User: A proline in a target loop, between a glycine and an aspartate, sits against this nanobody's framework. The target is a PH domain-containing protein from Rhodococcus wratislaviensis, possibly just one domain of it.

Target: MLTCNSSDDHKDWVDLVLNTTGIREIYGAQRPSLSGADLHEIRLDRHATSALIRCDLADYPANPPRKYSQRGCNTVQIVLALSEISSLSITGWASTMSVDLAIEPGPDGFTLTCRAVPQLDITARWITLTKISAHRNALRGTG

Starting nanobody: EVQLVESGGGVVQPGGSLRLSCVASRIIPLGPFMAWYRQTPGNQRDWLATISLGGVAWYADSVKGRFTVSRDNAKNTVYLQMNSLRPEDTALYYCRDFQNNYWGQGTLVTVSS

How should I read the results?

Reply: Every structure and binding verdict here comes from computed models, with nothing measured. That proline is the target's P107, touched by the binder's Y37, W47 and R96. Numbering runs sequentially along each chain, without an antibody scheme.

User: The first step is F98→H in CDR3. F98 rests against the target's G109 and F110, and its backbone hydrogen-bonds to R125. My colleague expects poorer binding. Is that so?

Reply: Yes, predicted binding is far poorer, and no reliable pose emerges. Histidine may be too polar beside the target's F110. The starting design remains the running best.

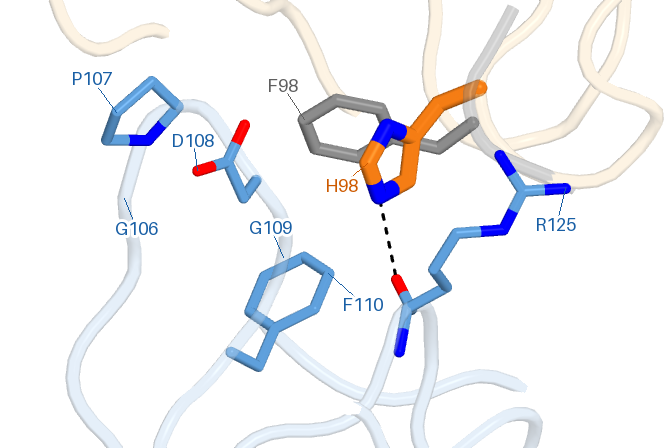
F98→H near the target's G109, F110 and R125, with the old side chain gray, the new one orange and target residues blue. Dashes in these pictures mark polar contacts in a single prediction; the text counts only contacts that most of the models share.

User: Next come V56→I and Y59→W in CDR2, with Q99→K in CDR3. V56 touches the target's D15, Q99 touches W126, and Y59 has no consistent partner. Improvement or liability?

Reply: A predicted improvement, and all three carry forward. The pose shifts: I56 keeps the target's D15, W59 reaches N5, and K99 lies against both L18 and W126. The larger side chains may cover more surface, but none can be credited alone.

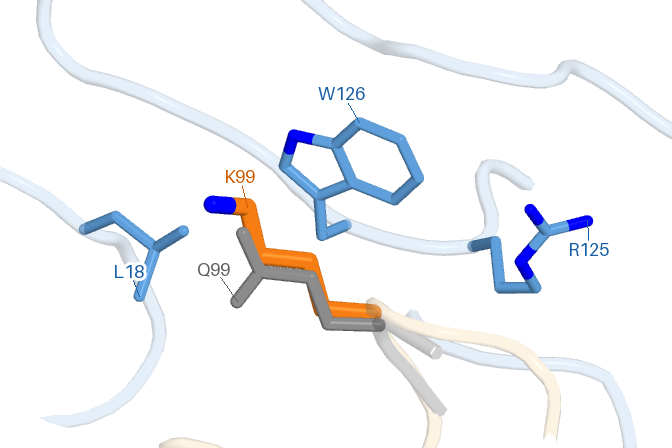
Q99→K with the target's L18, R125 and W126.

User: Take G55→I, A57→I and F98→A. The first two, in CDR2, have no regular target contact, while F98 has the same partners as before. Does this variant retain, exceed or fall short of the running best?

Reply: It is predicted to fall far short. Neither isoleucine finds a lasting partner, A98 only grazes the target's R125, and the binder's Y37 stops packing against P107. Alanine may leave a gap, though the isoleucines could also distort CDR2.

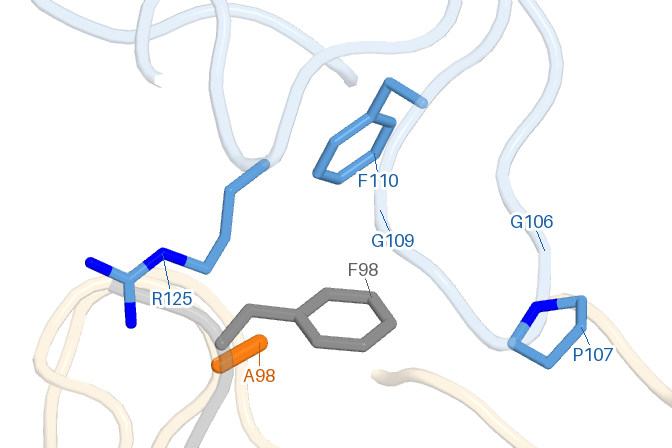
F98→A with the target's P107, G109, F110 and R125.

User: Judge F33→L with G55→E. F33, in CDR1, nestles among the target's L16, L18 and F110, while G55 makes no lasting contact. Does binding drop?

Reply: Yes, predicted binding drops sharply, with no dependable pose. Leucine may fill that hydrophobic patch less well than a ring, or the binder may need glycine's flexibility at 55.

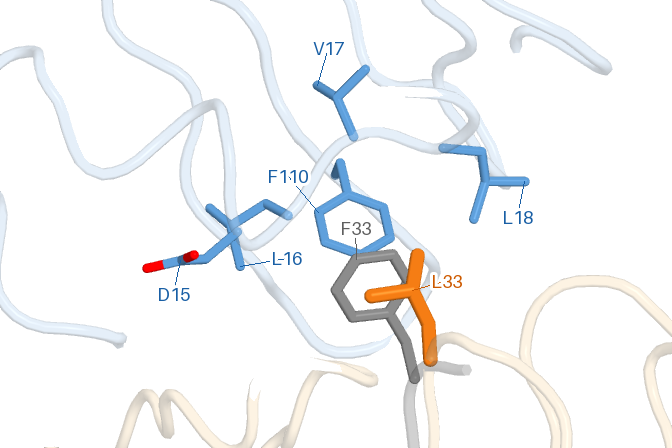
F33→L with the target's L16, L18 and F110.

User: Suppose I56→Y were introduced, where isoleucine leans on the target's D15. What would happen?

Reply: Binding is predicted to weaken. Y56 still meets D15, and the binder's V63, R71 and D72 gain contacts near the target's N-terminus. However, Y37 loses its packing and R96 its hydrogen bond, both with the target's P107. The bulky ring may tilt the binder off that loop.

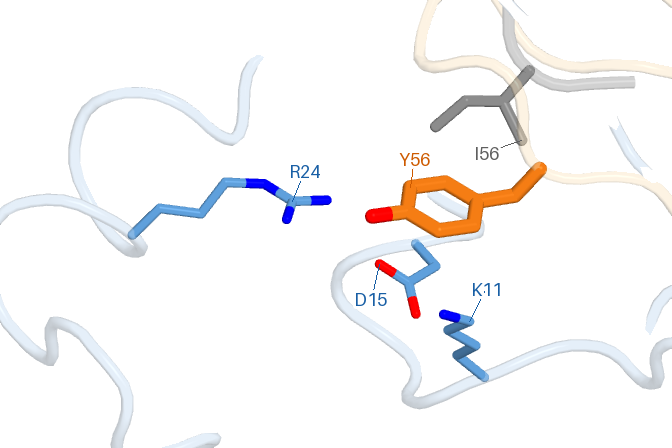
I56→Y with the target's K11, D15 and R24.

User: In CDR3, N101 lies against the target's R125. My colleague thinks N101→Q binds more poorly than the running best. Do you agree?

Reply: The prediction agrees, by a large margin. Yet Q101 keeps R125 and adds a hydrogen bond to the target's E84, while the binder's D72 picks up M1. These contacts don't explain the loss.

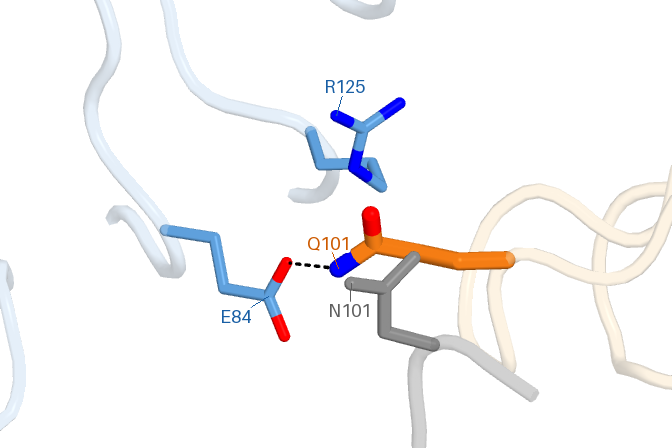
N101→Q with the target's E84 and R125.

User: Consider T50→H and I51→V in CDR2, with R96→Y in CDR3. T50 brushes the target's P105, and I51 has no stable contact. R96 hydrogen-bonds to the backbone of P107 but sits near the target's R125, another positive charge. Does this help or hurt?

Reply: It hurts badly in the model, which settles on no convincing pose. Losing arginine's hydrogen bond may outweigh any relief from repulsion, though the CDR2 edits could share the blame.

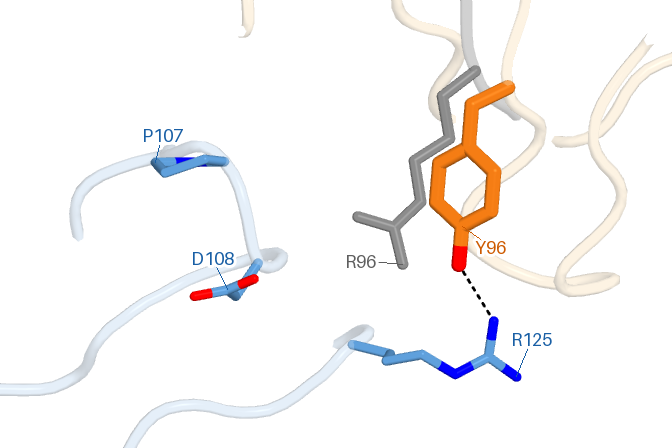
R96→Y with the target's P107, D108 and R125.

User: Now L53→W and G54→E, at CDR2 positions with no persistent target contact. Does the variant match, exceed or trail the running best?

Reply: It exceeds it in predicted binding, so both edits are kept. W53 still has no regular partner, E54 just brushes the target's L2, and the binder's F98 now packs against R125. The contacts say little about why, so the effect may be indirect.

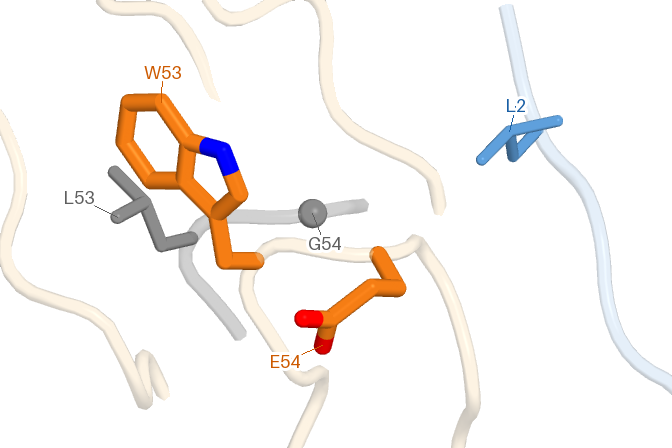
L53→W and G54→E with the target's L2.

User: Judge F98→V. The ring now touches the target's G109 and R125, and the backbone bond to R125 persists. Does binding fall?

Reply: No, predicted binding climbs, and this becomes the running best. V98 gives up the ring's packing but keeps the backbone bond, and the binder's K99 adds its own to R125. Valine favors an extended backbone and may align CDR3 with the target's strand. Histidine and alanine favor that shape less, although they were tried in earlier backgrounds.

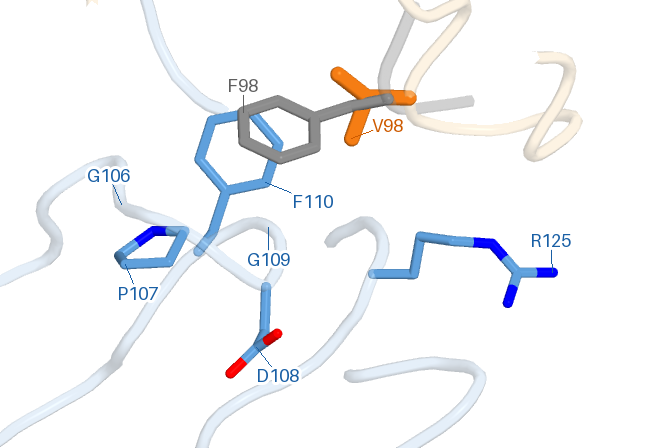
F98→V with the target's G109, F110 and R125.

User: Suppose T50→L, R96→Y and K99→Q came together. T50 skims the target's P105, and R96 bonds to P107. K99 touches L18 and W126 and has its backbone bond to R125. What follows?

Reply: Predicted binding weakens, and the pose moves. L50 packs against the target's P105 and F110, and V98 against R125. Q99 keeps W126 and the backbone bond but loses L18, while Y96 merely grazes R125. The missing hydrogen bond to P107 is a plausible cause, though it isn't isolated.

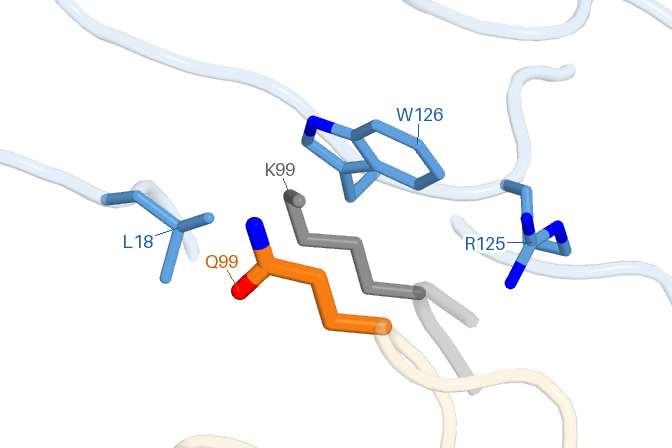
K99→Q with the target's L18, R125 and W126.

User: What about T50→V with K99→Q, starting from those same contacts? My colleague expects poorer binding.

Reply: No, predicted binding is comparable, and the running best stands. V50 rests on the target's P105, and Q99 keeps L18, W126 and the bond to R125. Lysine's charge therefore seems dispensable, which points to L50 or Y96 in the previous step.

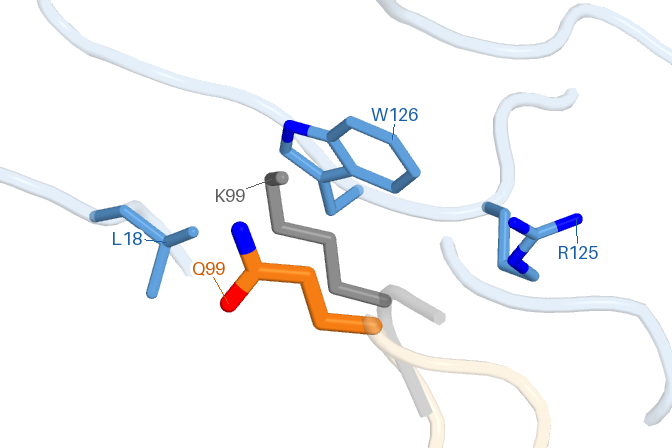
K99→Q beside the target's L18, R125 and W126.

User: Next are P32→L and F33→P in CDR1, plus I56→V. P32 touches the target's L18, F33 spans D15, L16, L18 and F110, and I56 meets K11 and D15. Asset or liability?

Reply: A severe liability, by prediction. L32 and V56 keep their partners, but P33 holds only the target's F110. The binder's S52 gains D15, while E54 forms a salt bridge with the target's R24 but also nears the like-charged D15. Uncovering the hydrophobic patch probably matters, though moving the proline may also reshape CDR1.

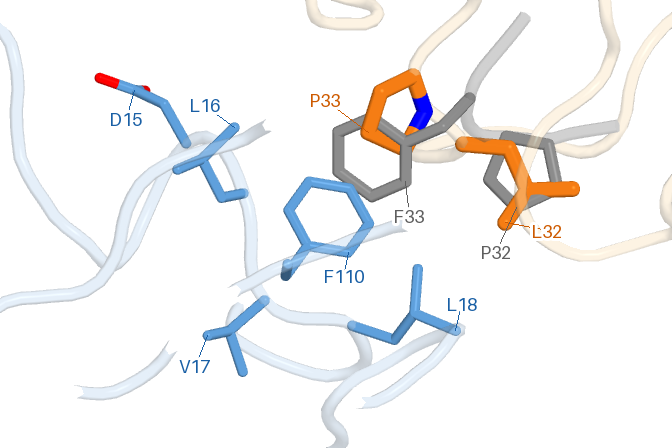
P32→L and F33→P with the target's D15, L16, L18 and F110.

User: Take S52→T, K99→F and N101→F. S52, in CDR2, grazes the target's D15, K99 lies along L18, R125 and W126, and N101 touches R125. Is binding retained, exceeded or reduced?

Reply: It is predicted to be greatly reduced, with no trustworthy pose. Two rigid rings may crowd the target's R125 and W126, but the three edits can't be separated.

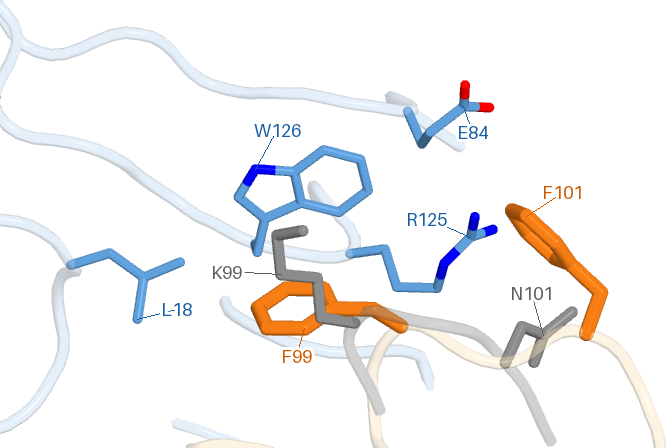
K99→F and N101→F, laid onto the earlier design's pose, with the target's L18, E84, R125 and W126.

User: Judge A57→H. The backbone of A57 now hydrogen-bonds to the target's K11. Does binding drop?

Reply: Yes, it drops in the prediction. The pose shifts, and H57 trades K11 for packing and a backbone bond with the target's S6. A larger side chain may push CDR2 out of its preferred position.

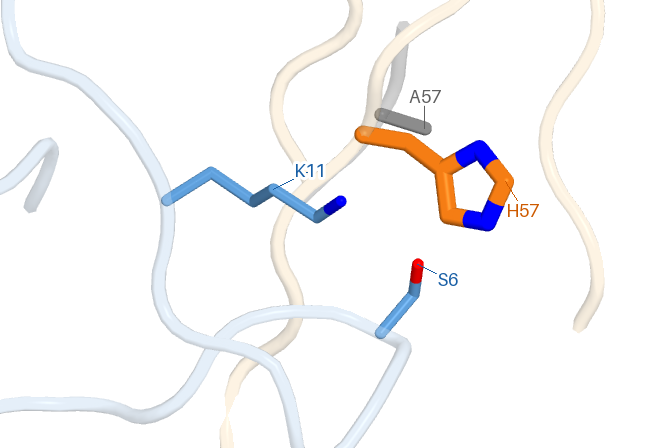
A57→H with the target's S6 and K11.

User: Suppose we combined P32→L and N101→H, where P32 touches the target's L18 and N101 its R125. What then?

Reply: Predicted binding weakens greatly, and no credible pose is found. Either edit could be responsible: proline may hold CDR1 in shape, and histidine may be too large at 101.

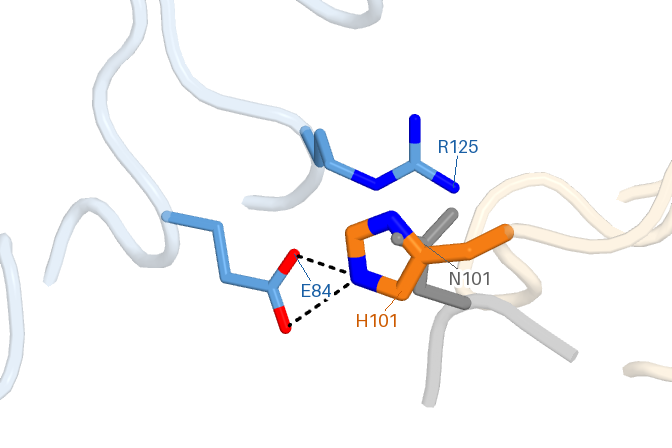
N101→H with the target's E84 and R125.

User: Which design is best overall, and what does this target want?

Reply: The best carries L53→W, G54→E, V56→I, Y59→W, F98→V and Q99→K. It has a confidently modelled interface and far better predicted binding than the start.

Final nanobody: EVQLVESGGGVVQPGGSLRLSCVASRIIPLGPFMAWYRQTPGNQRDWLATISWEGIAWWADSVKGRFTVSRDNAKNTVYLQMNSLRPEDTALYYCRDVKNNYWGQGTLVTVSS

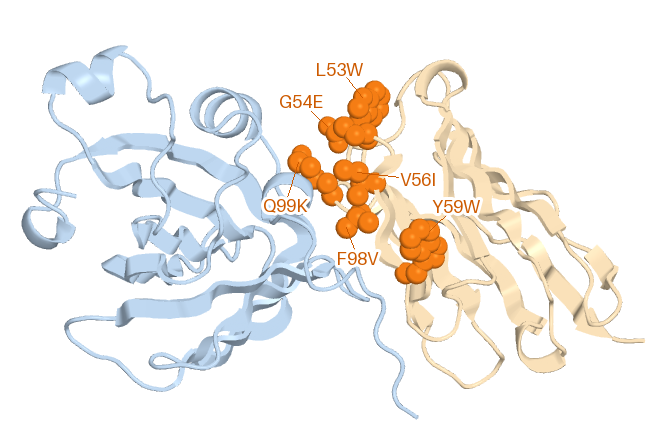
The final complex, with the target pale blue, the binder pale orange and side chains that differ from the start as orange spheres.

The predictions favor an aromatic F33 over the target's L16, L18 and F110, with P32 beside it. The binder's Y37, W47 and R96 hold the P107 loop, with arginine supplying a hydrogen bond. W58 and an aliphatic I56 cover the target's K11 and D15, a small A57 bonds to K11 through its backbone, and K64 forms a salt bridge with the target's D8.

Along the target's R125 and W126, they favor backbone hydrogen bonds from a compact, branched V98 and a long, flexible lysine or glutamine at 99, with asparagine at 101. Threonine or valine appears acceptable at binder position 50.

They disfavor histidine at 98, tyrosine at 56, histidine at 57 and even glutamine at 101. Replacing P32, F33, G55 or R96, or putting alanine at 98, also looks risky, though those edits only came in combinations.